Student: The target is a STAS domain-containing protein from Alphaproteobacteria. Its site is a mostly helical surface, bordered by loops, that mixes nonpolar side chains with polar and charged ones.

Target sequence: MLHSSVIVMTRDSVHVVKISGDAGLRAAQDIAQALRKALAGHDQVAVATEAISGADITTIQLLLAARKQALAAGKSLSLATPPSGVLRDLLIQVGCLDAQGQPLLPDGDFWTPPIREGKAA

Starting minibinder, 79 residues: SAEEKAAAEAMEFVSEAIEASAQSKGENASKMVKGLFEMVSSAPGLSEEQKKELMRKILSYFPDNPEAKPLAKKAGVSN

A model of the two together, with the target as the first chain:
């Protein structure tokens, strides 16, 4: 039995964690715990960040920490969609992305996930 | 206890954030340092001793950052 057919099926089963509202310092531990719980139960986790209305440097730091923990466990953590709004503005301000949204750091592919708009409809 | 387990997990998570942030350079590094100290200071599940240990870890990962020592001193961390 080929693992490739199972892997294709599970690729469509990526567990999505939606973060909305304030994702900054006050929410950091709650978000970190939610991401840890998602990674304990799922091999592939995507974080939806489009509804974030408040962000600070700790938002970036918690996402990087969760990615590091996923990699250490042989799992994957990614962004469901490209950063937008306040999160994108923050990433540019701190130097993770340039003004055109391109990554400035060696691991920048994390901040530029592939676009999956509309193709399966 | 459940509370001790949650605190240990928070310690591990913040420790990973410190290590992941150590890849930052220049002005980005200073912003990362400020964020790390704020994250440690406001973490609700950590004892004061655990917070001080994490702040010492930040100092060790950012020894040349001009903002790290003043922030640690403001938080009461010495040596």
């Amino acid at each position: 039995m080929l693992h490739s057919s199972v892997i294709v099926m599970t690729r469509d089963s990526v567990h999505v964690v939606k973060i909305s509202g304030d994702a900054g310092l006050r929410a950091a531990q709650d978000i970190a715990q939610a991401l840890r719980k998602a990674l304990a139960g799922h091999d592939q986790v995507a974080v939806a960040t489009e509804a974030i209305s408040g962000a600070d440097i700790t938002t970036i730091q918690l996402l990087l920490a969760a990615r590091k923990q996923a990699l250490a466990a042989g799992k994957s953590l990614s962004l469901a969609t490209p950063p937008s709004g306040v999160l994108r503005d923050l990433l540019i301000q701190v130097g993770c992305l340039d003004a055109q949204g391109q990554p400035l750091l060696p691991d920048g592919d994390f901040w530029t996930p592939p676009i999956r708009e509309g193709k399966a409809a | 206890s459940a509370e001790e387990k949650a605190a240990a997990e928070a310690m591990e998570f913040v420790s990973e954030a410190i290590e992941a942030s150590a890849q930052s350079k220049g002005e980005n590094a200073s912003k990362m340092v400020k964020g790390l100290f704020e994250m440690v200071s406001s973490a609700p599940g950590l004892s004061e001793e655990q917070k001080k240990e994490l702040m010492r870890k930040i100092l060790s990962y950012f020894p040349d950052n001009p903002e790290a020592k003043p922030l640690a001193k403001k938080a009461g961390v010495s040596n």

How do the two meet?

Tutor: The binder's first helix lies against target residues including A32, R36, A65 and K68, while its second meets L25, I57, T58 and Q61. All structures and binding effects here are computed, with no experimental test behind them. Each variant is made from, and compared with, the best design so far, the incumbent.

Student: What does P44E do?

Tutor: Predicted affinity is much higher. In the loop after the binder's second helix, proline rests against the target's Q29, whereas glutamate makes a backbone hydrogen bond to it. Removing the proline ring frees the backbone, which may matter more than the added charge. P44E is carried forward.

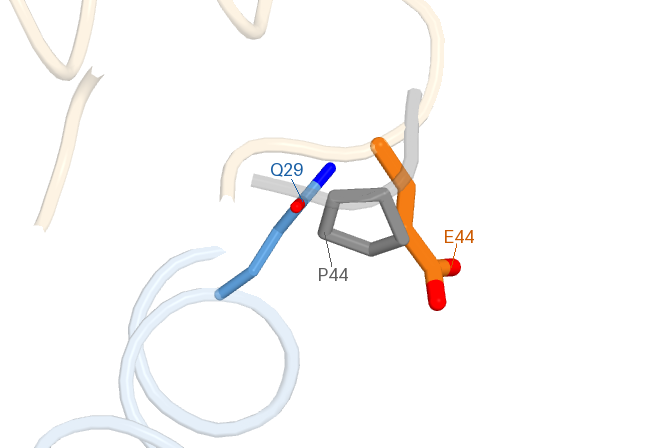
P44E beside target Q29, with the old side chain gray, the new one orange and target residues blue. These views use one predicted model apiece and draw its polar contacts as dashes; the text counts only contacts that most of the models share.

Student: And A17K, in the first helix?

Tutor: It is computed to be very unfavorable. Alanine only grazes the target's Q61 and A65, and with lysine the binder has no reliable placement. There is probably too little room for a long, charged side chain.

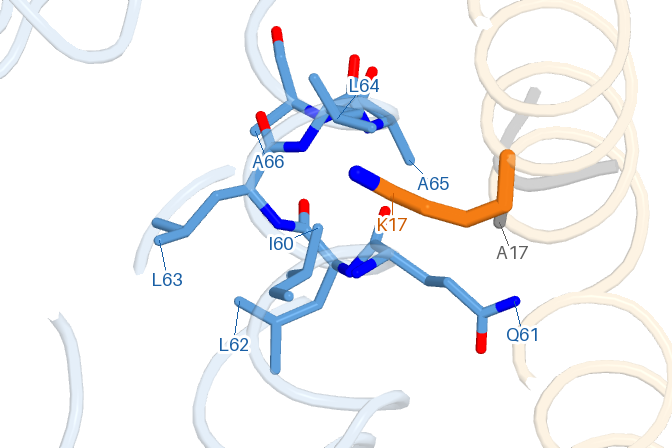
A17K laid onto the incumbent's pose, near target Q61, L64 and A65.

Student: How does F13R fare?

Tutor: Predicted binding is sharply reduced. This first-helix phenylalanine sits against the target's A32 and L62, while the arginine variant cannot be positioned with confidence. That nonpolar patch likely suits a ring far better than a charge that needs water.

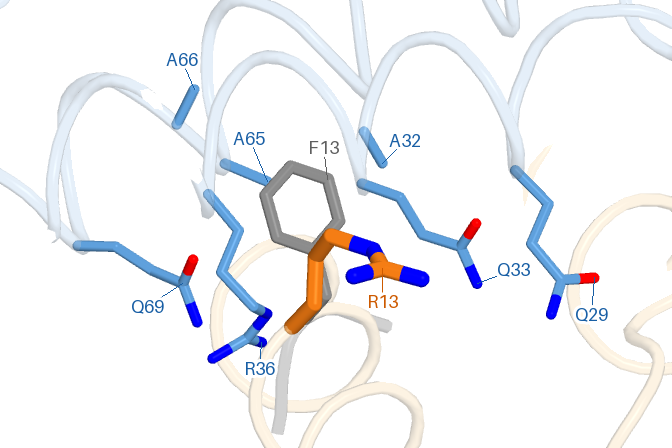
F13R superimposed on the incumbent's pose, near target A32, R36 and A65.

Student: What about M32Y, in the second helix?

Tutor: It is expected to hurt badly. Methionine contacts the target's I57 and Q61, and its backbone hydrogen-bonds to Q61. Tyrosine leaves the binding mode uncertain, perhaps because a broad, rigid ring cannot follow methionine's path.

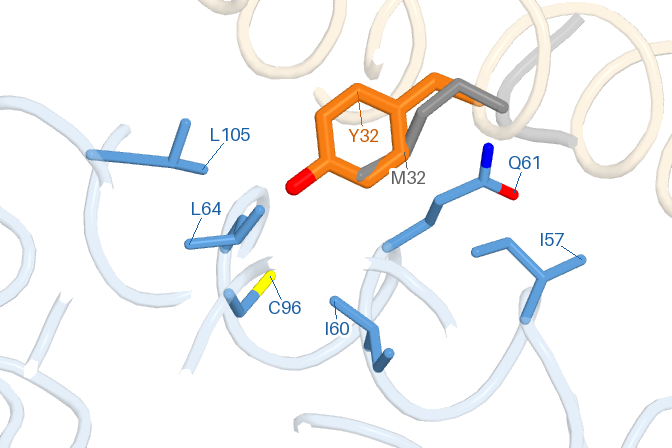
M32Y with target I57, Q61 and L64.

Student: What happens with E16R?

Tutor: Predicted affinity is lower. On the first helix, glutamate touches the target's A65 and Q69 and forms a salt bridge with K68. Arginine touches all three, but that bridge disappears, as does the one from binder E19 to K68. A positive charge at this spot beside K68 may outweigh the contacts gained by binder F13, M39 and E44.

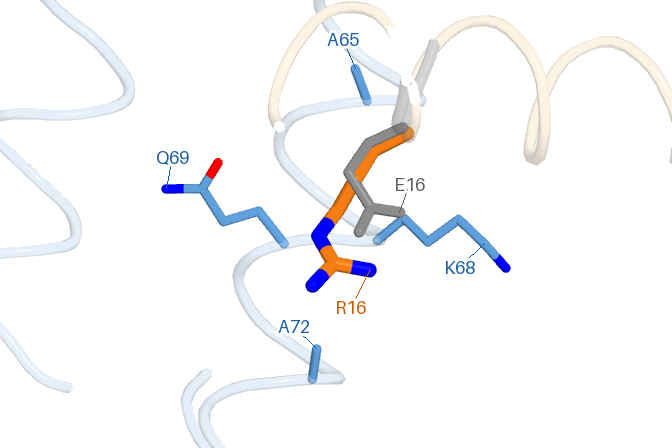
E16R with target A65, K68 and Q69.

Student: And M32L?

Tutor: That is computed to be strongly unfavorable. No dependable arrangement replaces methionine's contacts with target I57 and Q61. Leucine is also nonpolar, so together with tyrosine it suggests that this position depends on a slender, flexible shape.

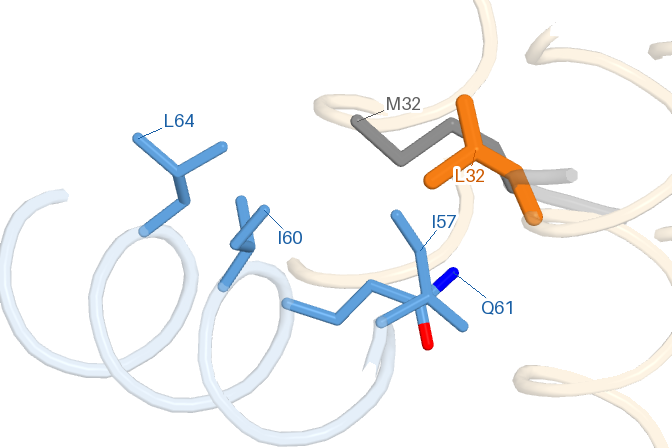
M32L with target I57, I60, Q61 and L64.

Student: What does A20G do?

Tutor: Predicted binding is greatly reduced. Alanine nestles against the target's L64 and K68, and without its methyl group the complex is poorly defined. Glycine may both remove packing and loosen the first helix.

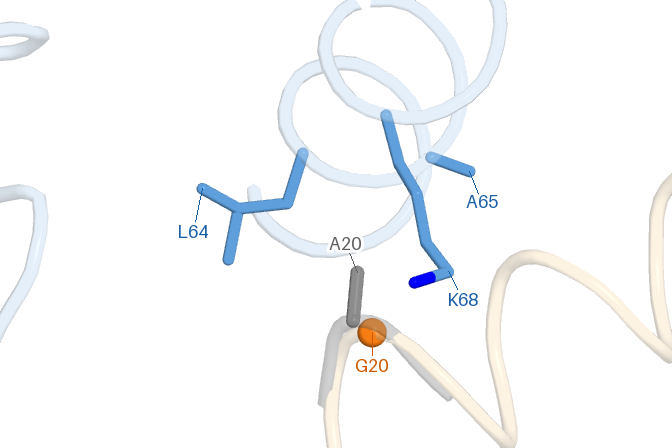
A20G with target L64, A65 and K68.

Student: How about its neighbor, E19Y?

Tutor: Predicted affinity is far lower. Glutamate lies along the target's K68 and pairs with its charge, while the tyrosine variant has no trustworthy placement. Tyrosine cannot make that salt bridge, but its bulk may be the trouble, and the contacts do not settle the cause.

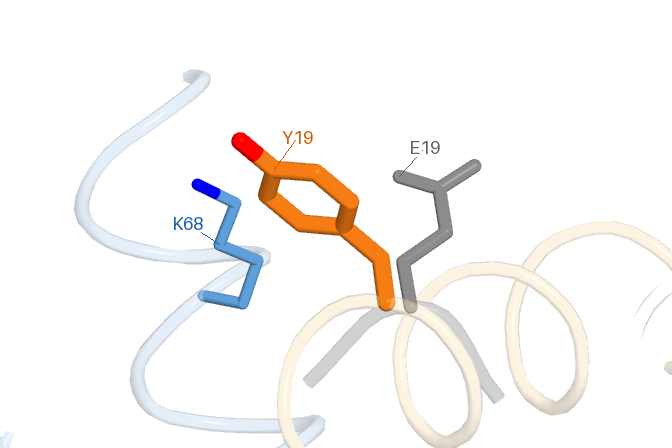
E19Y beside target K68.

Student: And A20M?

Tutor: It is expected to hurt a great deal. Alanine's fit against target L64 and K68 gives way to an uncertain complex. Taken with glycine, this suggests a space that suits a methyl group and little more.

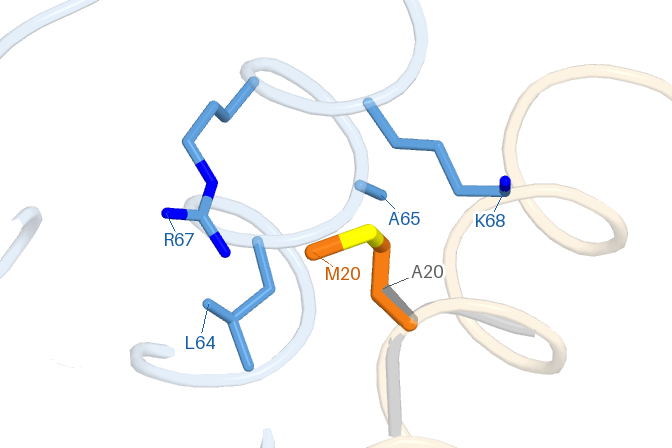
A20M laid onto the incumbent's pose, near target L64, R67 and K68.

Student: What about E16N and M39L together?

Tutor: Predicted binding is improved. Asparagine touches the target's A65 and K68, giving up glutamate's salt bridge and its contact with Q69. On the second helix, leucine keeps methionine's contact with target T58 and adds L62, while binder F13 gains contact with target R36. Fuller nonpolar packing is a plausible reason, but neither substitution can be credited alone. Both are carried forward.

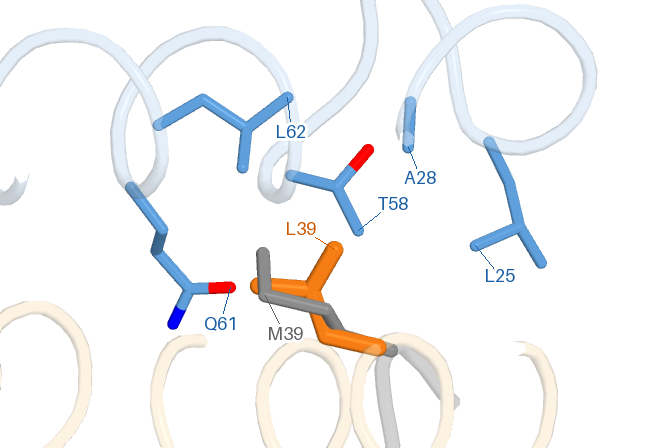
M39L with target T58, Q61 and L62.

Student: How does L36Y compare with that incumbent?

Tutor: It is computed to be highly unfavorable. Leucine, on the second helix, leans on the target's Q61, and tyrosine yields no convincing bound arrangement. The larger ring may crowd a spot where several binder residues converge.

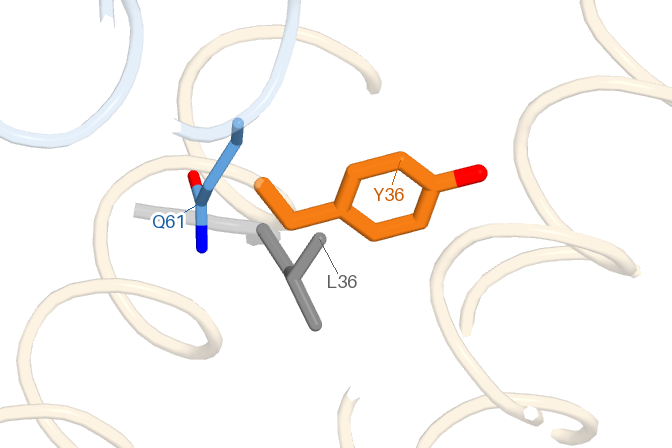
L36Y superimposed on the incumbent's pose, beside target Q61.

Student: What does S24F do?

Tutor: It is expected to help. Serine, in the loop between the first two helices, has no lasting contact with the target. Phenylalanine reaches the target's L64, C96 and L105, probably covering nonpolar surface that serine leaves unused. Binder A17, Q23 and M32 also gain contacts with target Q61, L105 and V94, respectively. S24F joins the incumbent.

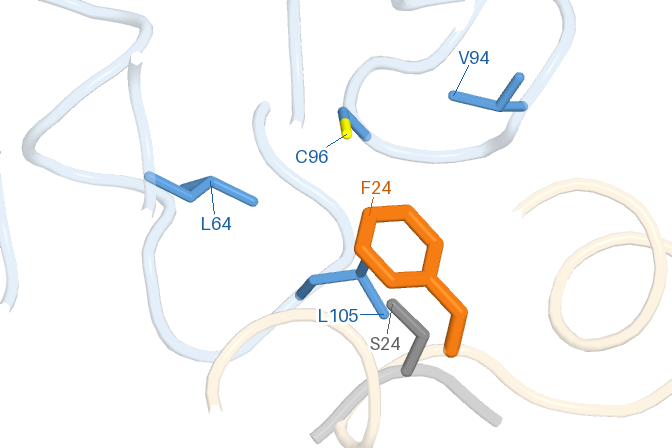
S24F with target L64, C96 and L105.

Student: And N16F?

Tutor: Predicted affinity is about the same. The ring keeps asparagine's contacts with target A65 and K68 and extends to Q69 and A72. Binder A20 gains contact with K68, but E19 loses its salt bridge there, so gains and losses may cancel. The incumbent keeps N16.

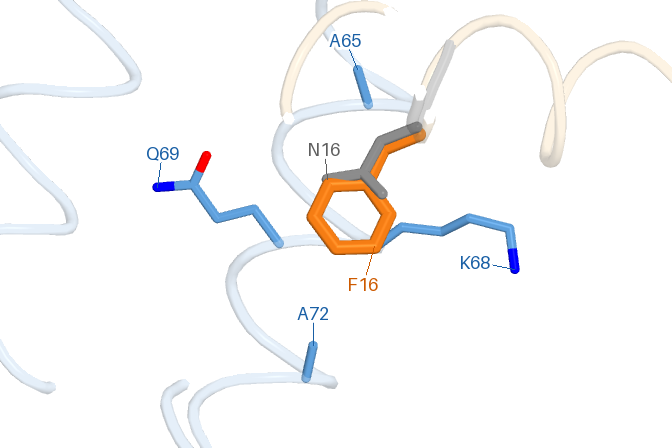
N16F with target A65, K68, Q69 and A72.

Student: What about A43L?

Tutor: Predicted binding is essentially unchanged. This loop alanine just brushes the target's Q29, and leucine meets it more fully. Nonpolar contact with a polar side chain probably earns little, and A43 stays.

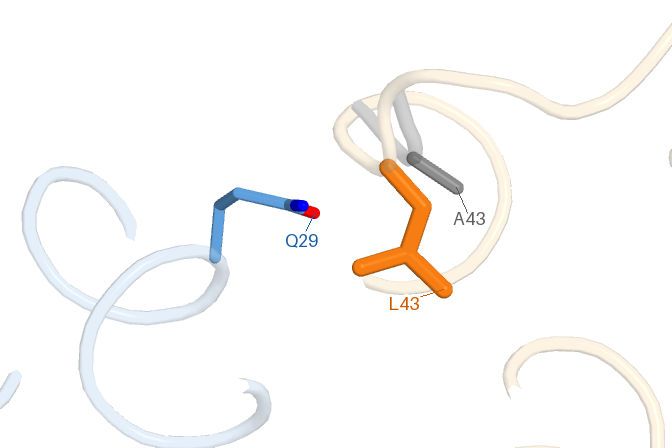
A43L beside target Q29.

Student: And A43F with E49A?

Tutor: The pair is computed to be roughly neutral. Phenylalanine turns alanine's light touch on target Q29 into contact with both Q29 and A32. Position 49, on the third helix, has no consistent target contact with either side chain. The added contact brings no evident benefit, and neither substitution is kept.

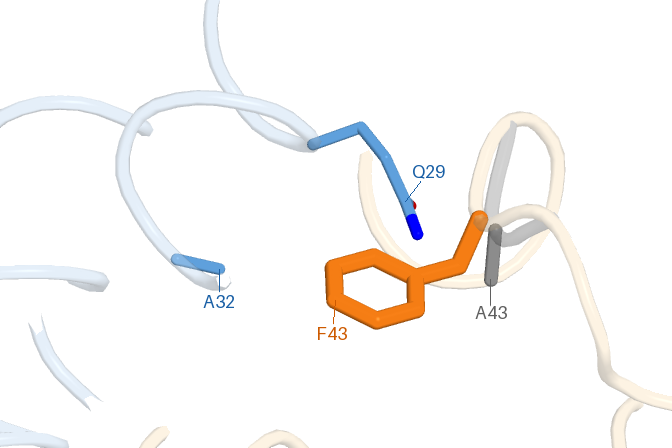
A43F with target Q29 and A32.

Student: How do E19K and S42F fare together?

Tutor: They are expected to make little difference. Lysine still lies against the target's K68 but loses the salt bridge. On the second helix, serine only skims target L25 and Q29, whereas phenylalanine settles on L25. The effects may offset each other or both be small, but the bridge appears dispensable here. The incumbent stands.

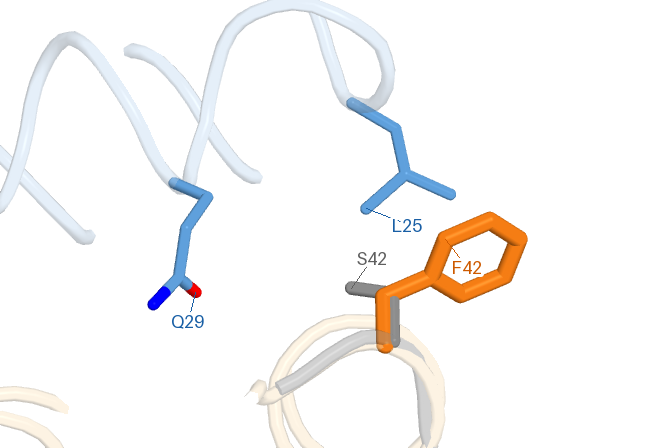
S42F with target L25 and Q29.

Student: What about L39K with S42A?

Tutor: Predicted affinity is much lower. Leucine fits against the target's T58, Q61 and L62, while lysine makes only glancing contact with these and A28. Binder F13 also loses contact with target L35. Position 42 is marginal before and after, with alanine just reaching Q29. A charge replacing well-packed leucine is the likelier cause, though the pair does not isolate it.

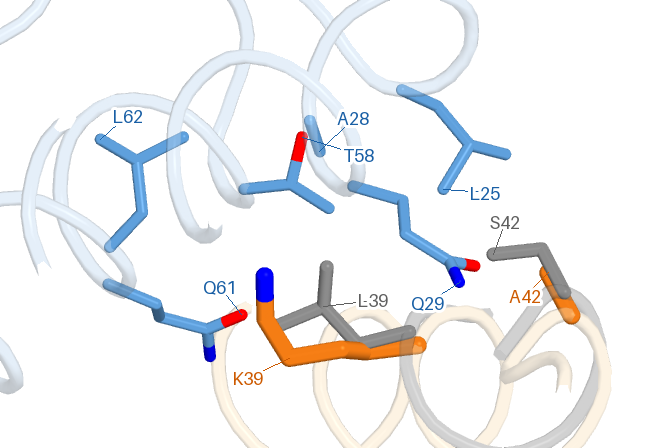
L39K and S42A with target Q29, T58, Q61 and L62.

Student: What does Q23N do?

Tutor: Predicted binding is about unchanged. At the end of the first helix, glutamine contacts the target's L105 and D107 and hydrogen-bonds to D107. The shorter asparagine only grazes L105 and P106. That hydrogen bond seems to add little, perhaps because water competes for it. Q23 stays.

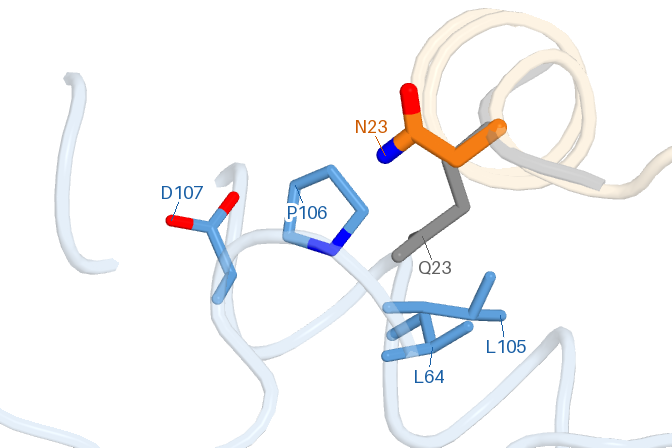
Q23N with target L105, P106 and D107.

Student: And V14L with S42A?

Tutor: That pair is computed to be about neutral and is not kept. Neither valine nor leucine at binder position 14 steadily meets the target. Alanine 42 brushes L25, where serine brushes L25 and Q29, and binder A17 loses its contact with target Q61. Tolerance of S42A here points further toward lysine as the problem in the L39K pair.

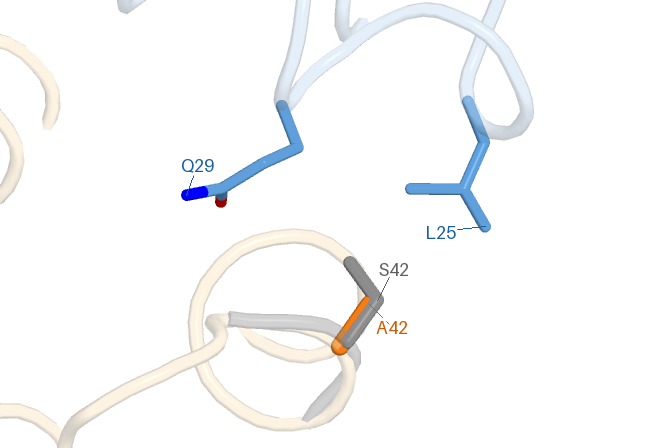
S42A with target L25 and Q29.

Student: Which design comes out best overall?

Tutor: The one carrying P44E, E16N, M39L and S24F. Its predicted affinity is much higher than that of the starting design, and its interface is modeled with confidence.

Its sequence: SAEEKAAAEAMEFVSNAIEASAQFKGENASKMVKGLFELVSSAEGLSEEQKKELMRKILSYFPDNPEAKPLAKKAGVSN

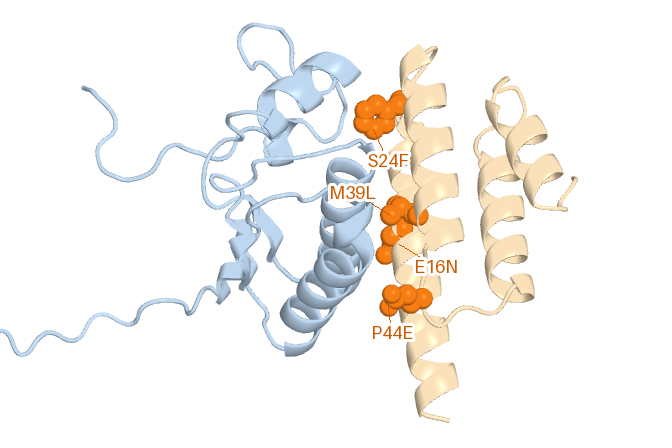
The whole final complex, with the target pale blue, the binder pale orange and side chains that differ from the start as orange spheres.

Student: So what does this target want from a binder?

Tutor: The predictions favor closely fitted nonpolar side chains. Binder F13 covers the target's A32, L35 and L62, L39 lies on T58, Q61 and L62, and F24 reaches the patch formed by L64, C96 and L105. Around the target's Q61, which hydrogen-bonds to binder S21 and the backbone of M32, they favor flexible methionine at 32, leucine at 36 and small alanine at 17. Alanine also suits position 20, against target L64.

Toward the edges, glutamate is preferred to proline at binder position 44, where the backbone bonds to target Q29, and asparagine at 16 is favored in company with L39. Positions 23, 42 and 43 appear permissive, so extra contact there need not raise predicted affinity.

The predictions argue against positive charge at binder positions 13, 16, 17 and probably 39, tyrosine at 19, 32 or 36, leucine at 32, and either glycine or methionine at 20.